# Editing a minibinder against taurocyamine kinase

The starting design was a 71-residue helical minibinder set against the N-terminal phosphagen kinase domain of taurocyamine kinase from Schistosoma mansoni.

Target sequence: PLTYLAKLLEGASIEKCYTRKYLTPEIIKKYDGKRTTHGATLAHMIRNGAYNNRSICPRTGEAECYSTFIDYLDPLICDYHG

Starting binder sequence: SSPKFRRAQRALRRLKREAKKAKGVDKKEVQKAIDELQKQLDDIAKSGGKGSKRKYRFFLFQHDNVAAMLN

In silico complex, binder last:
């Protein structure tokens, strides 16, 4: 359901919603089906933002998510901190 | 210990206090997130600070995720 969640996120502001801003077609394609060793997925990280406009940042549940989804998270986190 | 590490520790202690006071939140989800933050600080301590800038940035991002859950 990653593509479905991405579609829901089209309603969020690119300027205000970090979850949407960095969720490019390339990232969606790259991480479709990708899981951490504990089973965490990109979809798990973005679904709160897809269903709730107040959630402007992905939830990164565990440290391994950073390395597994680094191409999505690293630029996002850098932007978040300025 | 380093100033960044002490700042991170203080931030986590403050977050734990706020989590205890919070109402209308999923306490199990919040506690799980706090346990992960504690694990990340422990990992930073064990690594002797190597690569710590990225680890502190990730820690602070996750910390703000949890803080947002309490509001």
């Amino acid at each position: 359901p990653l593509t479905y969640l991405a579609k829901l996120l089209e309603g969020a502001s690119i300027e205000k919603c970090y979850t949407r801003k960095y969720l490019t077609p390339e990232i969606i394609k790259k991480y479709d089906g990708k899981r951490t060793t504990h089973g965490a997925t990109l979809a798990h990280m973005i679904r709160n933002g897809a269903y709730n406009n107040r959630s402007i940042c992905p939830r990164t549940g565990e440290a391994e998510c950073y390395s597994t989804f680094i191409d999505y998270l690293d630029p996002l986190i850098c932007d978040y901190h300025g | 210990s380093s100033p960044k590490f002490r700042r991170a520790q203080r931030a986590l202690r403050r977050l734990k206090r706020e989590a205890k006071k919070a109402k209308g939140v999923d306490k199990k989800e919040v506690q799980k997130a706090i346990d992960e933050l504690q694990k990340q600080l422990d990992d930073i301590a064990k690594s002797g600070g190597k690569g710590s800038k990225r680890k502190y940035r990730f820690f602070l991002f996750q910390h703000d995720n949890v803080a947002a859950m309490l509001n």

All structures were computed, and each edit's effect was inferred from the modelled interface rather than measured.

The binder's third helix supplied most of the contacts. Its Phe58 and Phe61 lay across a target loop (Cys57 to Glu62) and the neighbouring helices, with binder Arg54, Arg57, Gln62, Asp64 and Met69 around them. From the second helix, Glu29 formed a salt bridge with target Arg59, while Glu36 and Gln40 met the target around Glu62 and Ala63.

## F58Y

Binder Phe58, which rested against target Thr60, Ala63, Tyr66 and Ile77, became tyrosine. The edit was predicted to be tolerated, without a gain, and was not kept.

The ring still touched Tyr66 and Ile77, but traded its other packing for hydrogen bonds to the target backbone at Gly61 and Glu62. These changes, with small shifts nearby, may have cancelled out.

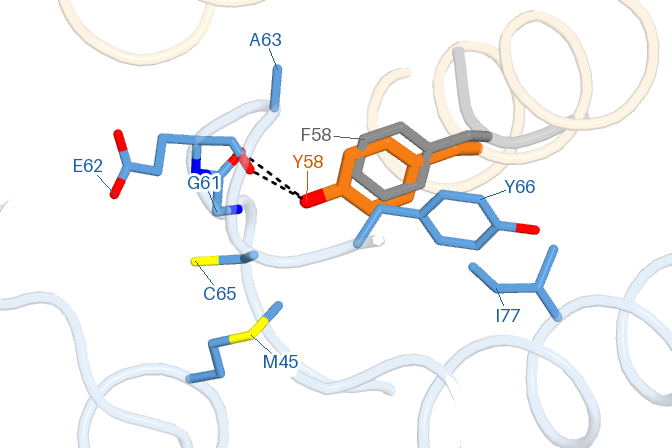
F58Y is shown with the old side chain in gray, the new one in orange, and target residues including Gly61, Glu62, Tyr66 and Ile77 in blue. Here and below, any dashes link polar atoms that lie close in one sampled model; the text counts only contacts that most of the models share.

## E36T

Threonine replaced binder Glu36, which lay against target Glu62 and hydrogen-bonded to the backbone of Ala63. Predicted affinity decreased, so the starting design remained the best design so far.

The mutant could not be placed reliably, leaving its contacts unknown. Threonine is short and branches close to the backbone, so it may have lacked the reach or suited the helix poorly.

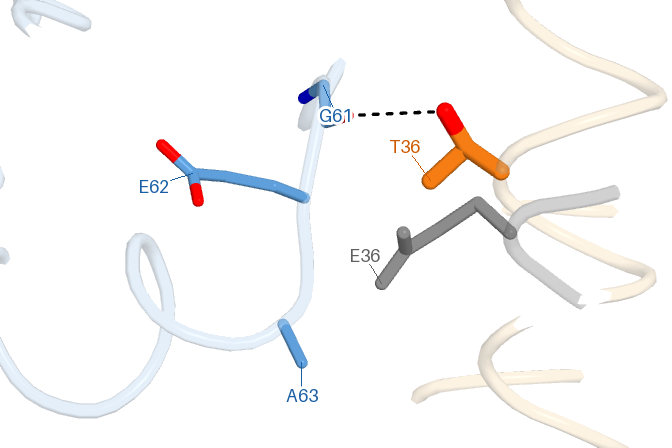
E36T is shown beside target Gly61, Glu62 and Ala63.

## G51I

Gly51, in the binder loop before the third helix, had no consistent contact with the target and was changed to isoleucine. This was predicted to strengthen binding, and the mutant became the best design so far.

Ile51 made no lasting contact either, and binder Gln62 lost a hydrogen bond to target Thr60. The contacts do not explain the gain, though replacing a flexible glycine might have stiffened the loop.

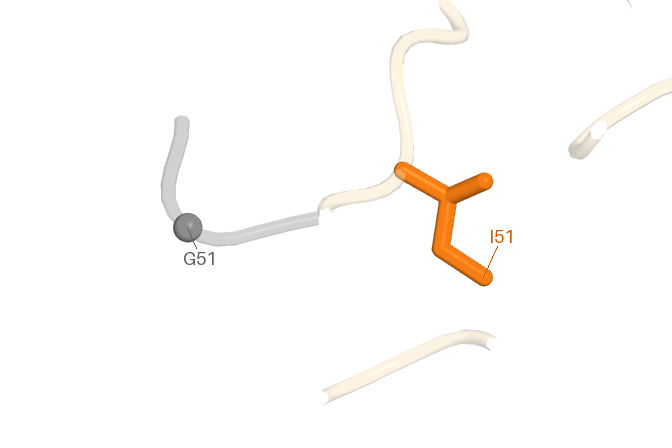
G51I is shown with the old binder overlaid on the new pose and no target residue near enough to draw.

## F58Y in the G51I background

Tyrosine again replaced binder Phe58, which still touched target Thr60, Ala63, Tyr66 and Ile77. Predicted affinity was essentially unchanged, and phenylalanine stayed.

This time Tyr58 preserved all that packing and added a hydrogen bond to the backbone of target Glu62. A hydroxyl must give up water to bond within an interface, which may be why it brought no net benefit.

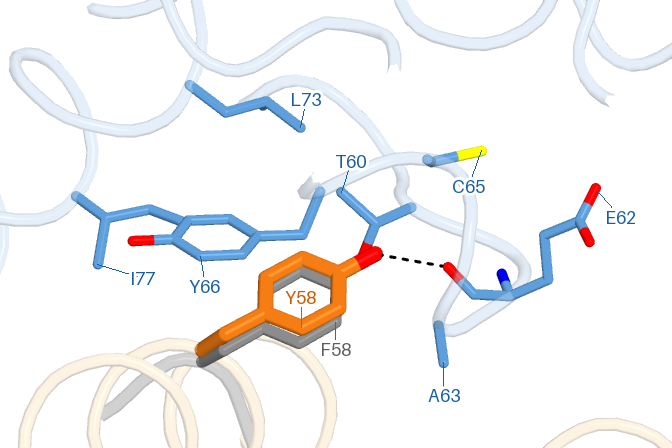
F58Y is shown among target residues including Thr60, Glu62, Ala63, Tyr66 and Ile77.

## N65Q

In the best design so far, Asn65 of the binder's third helix hydrogen-bonded to the backbone of target Thr60. Lengthening it to glutamine was predicted to be advantageous, and the edit was carried forward with G51I.

Gln65 gave up that bond and lay against target Arg59, while binder Arg57 gained a hydrogen bond to the backbone of target Cys78. The extra methylene probably let a slender polar side chain fit the target loop better.

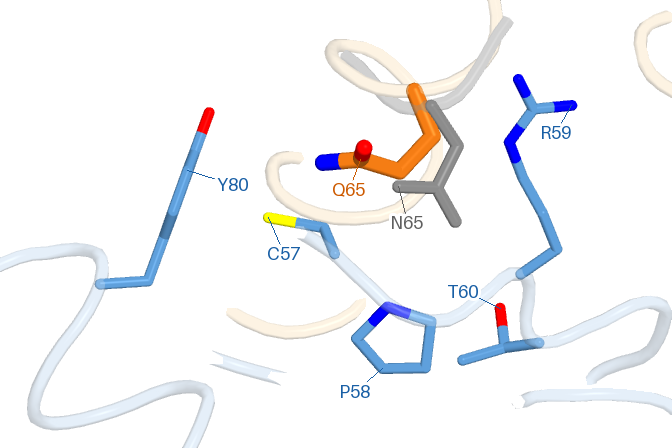
N65Q is shown with target Cys57, Pro58, Arg59, Thr60 and Tyr80.

## Q65Y

The binder's new Gln65, resting on target Arg59, was then changed to tyrosine. Predicted affinity fell sharply, and glutamine was retained.

No dependable pose emerged. Taken with the asparagine result, this suggested that the site had room for a somewhat longer flexible chain but not for a rigid ring.

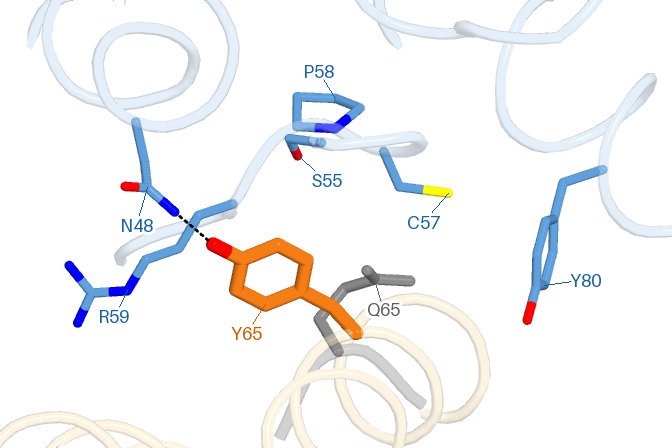
Q65Y is shown near target residues including Cys57, Pro58, Arg59 and Tyr80.

## R54I

Binder Arg54 hydrogen-bonded to target Tyr66 and formed a salt bridge with Asp74. Replacing it with isoleucine was predicted to be neutral, so G51I+N65Q remained the best design so far.

Ile54 leaned on Tyr66, and binder Arg57 took over the salt bridge with Asp74 while releasing the target's Cys78 backbone. A neighbour one helical turn away may thus have covered for the missing charge.

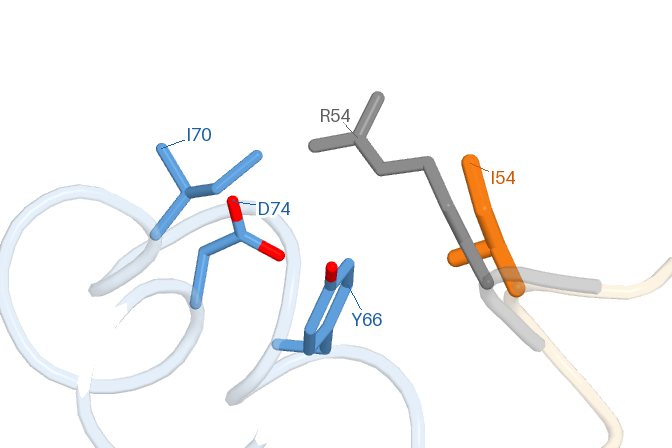
R54I is shown with target Tyr66, Ile70 and Asp74.

## E36N

Asparagine replaced binder Glu36, which contacted target Glu62 and the Ala63 backbone. Predicted affinity probably decreased, though this was uncertain, and the edit was dropped.

Asn36 hydrogen-bonded to the backbone of target Gly61 and Ala63 and touched Gly61 and Glu62, so the contacts offered no clear reason for a loss. Both asparagine and threonine are shorter than glutamate, uncharged and less suited to helices, and any of these traits could have mattered.

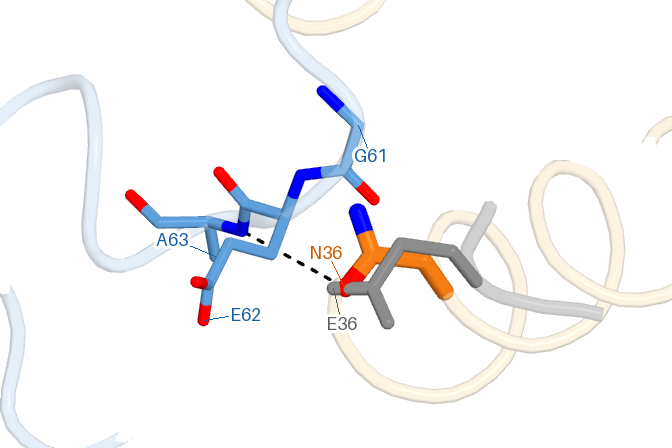
E36N is shown next to target Gly61, Glu62 and Ala63.

## D64W

Binder Asp64, which sat against target Tyr80 and hydrogen-bonded to it, became tryptophan. The edit was predicted to be severely damaging and was discarded.

Trp64 touched target Leu76 and Tyr80 without the hydrogen bond, and the binder adopted a different pose. Losing the polar partner for Tyr80 was a plausible cause, perhaps compounded by the ring's bulk.

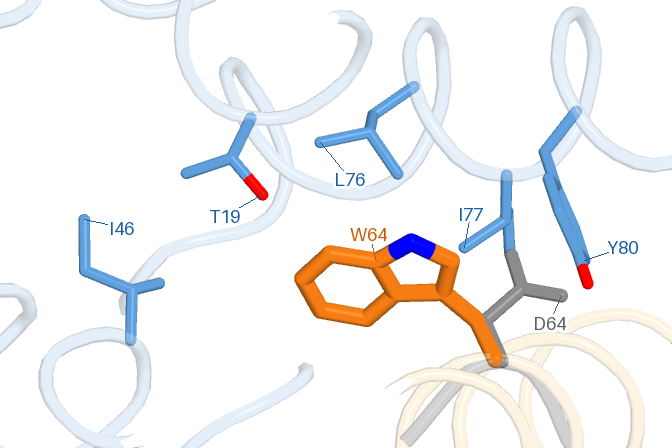
D64W is shown with the old binder overlaid on the new pose, near target residues including Leu76, Ile77 and Tyr80.

## M69D

Met69, near the end of the binder's third helix, only grazed target Arg59 and was replaced by aspartate. Predicted affinity increased slightly, making G51I+N65Q+M69D the best design so far.

Asp69 formed a salt bridge with Arg59, turning a marginal contact into a charge pair. Water competes for such pairs at an interface's edge, which may explain the modest gain.

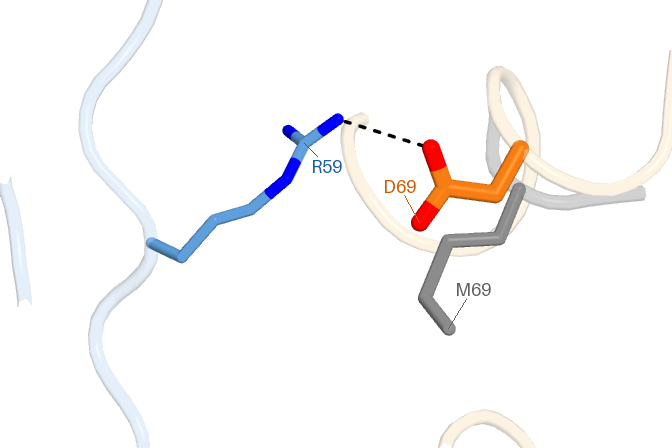
M69D is shown with target Arg59.

## F58Q

Glutamine replaced binder Phe58, removing the ring that spanned target Thr60, Ala63, Tyr66 and Ile77. This was predicted to weaken binding, and the mutant was set aside.

Gln58 contacted only Tyr66, through packing and a hydrogen bond from its own backbone. Binder Glu36 and Gln40 also lost their packing against target Glu62 and Ala63. A flexible amide apparently could not substitute for a broad aromatic face.

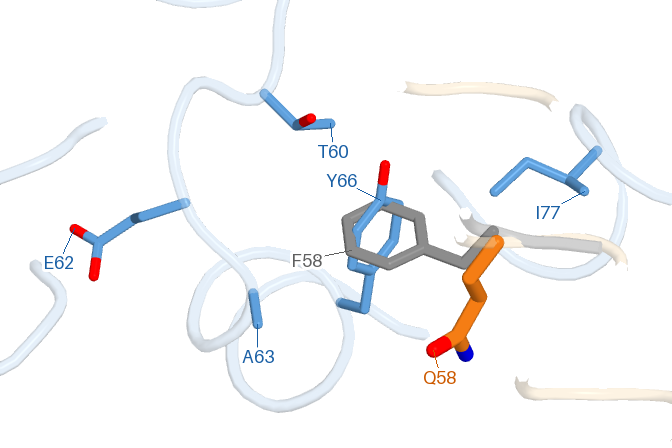
F58Q is shown among target Thr60, Glu62, Ala63, Tyr66 and Ile77.

## F58V

Binder Phe58, on that same patch, was next changed to valine. A large drop in predicted affinity followed, and phenylalanine again stayed.

Val58 reached only target Tyr66, and binder Arg54 lost its salt bridge with target Asp74. Since tyrosine was tolerated while glutamine and valine were not, the site seemed to need a ring's size and shape, beyond hydrophobicity alone.

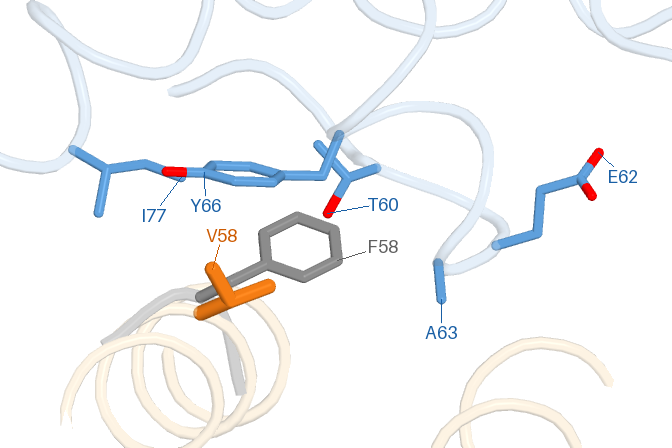
F58V is shown with target Thr60, Glu62, Ala63, Tyr66 and Ile77.

## Q40R

Gln40, on the binder's second helix, rested against target Ala63 and became arginine. The edit was predicted to weaken binding greatly and was not kept.

Arg40 still touched Ala63, but contacts disappeared elsewhere: binder Glu36 with target Glu62, binder Arg57 with target Cys78, and binder Gln65 with target Cys57. The longer, charged side chain may have disturbed how both helices were seated.

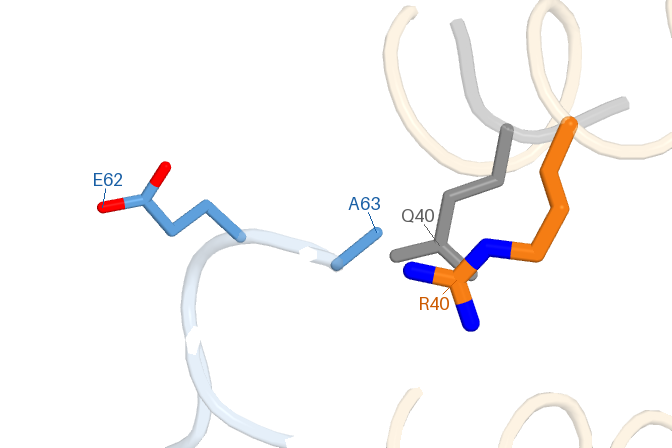
Q40R is shown beside target Glu62 and Ala63.

## D64V

Valine replaced binder Asp64, the hydrogen-bonding partner of target Tyr80. Predicted affinity decreased steeply, so aspartate remained.

Val64 touched target Cys57, Ile77 and Tyr80 in an altered pose. Small and large hydrophobic replacements had now fared similarly, pointing to the lost carboxylate and its hydrogen bond more than to bulk.

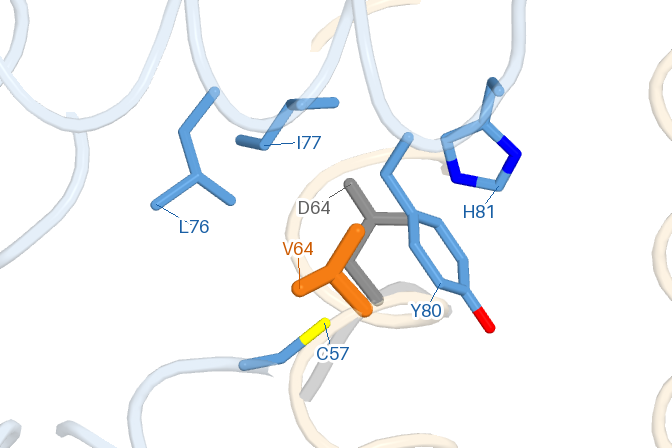
D64V is shown with the old binder overlaid on the new pose, near target residues including Cys57, Ile77 and Tyr80.

## The final design and what the target favors

The best design overall was G51I+N65Q+M69D. Its predicted binding was far better than that of the starting design, although confidence in the modelled interface was only moderate.

Final binder sequence: SSPKFRRAQRALRRLKREAKKAKGVDKKEVQKAIDELQKQLDDIAKSGGKISKRKYRFFLFQHDQVAADLN

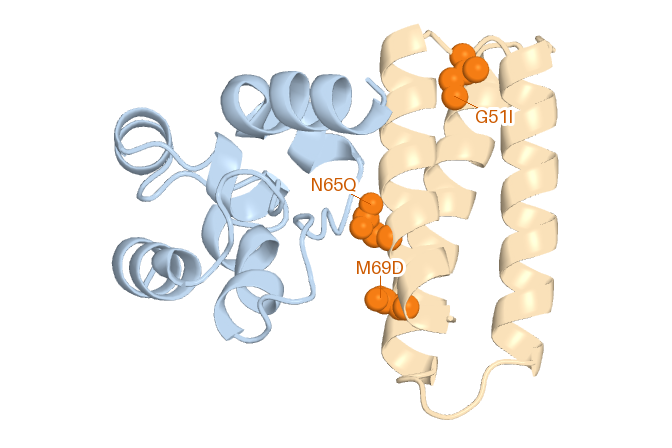
The final complex is shown with the target in pale blue, the binder in pale orange, and the side chains changed by G51I+N65Q+M69D as orange spheres.

The predictions favored an aromatic centre on the binder's third helix. Position 58 called for phenylalanine or tyrosine against target Tyr66 and Ile77. Binder Phe61, never edited, covered target Cys57, Pro58, Leu76, Ile77 and Tyr80.

Around that centre, they favored well-matched polar side chains on the binder: Asp64 for target Tyr80, Gln65 and Asp69 for target Arg59, and Glu36 and Gln40 beside target Glu62 and Ala63. Binder position 54 accepted arginine or isoleucine, and isoleucine was preferred to glycine at loop position 51. The predictions argued against removing the ring at 58, placing hydrophobic residues at 64, putting tyrosine at 65 or arginine at 40, and, less firmly, shortening the side chain at 36.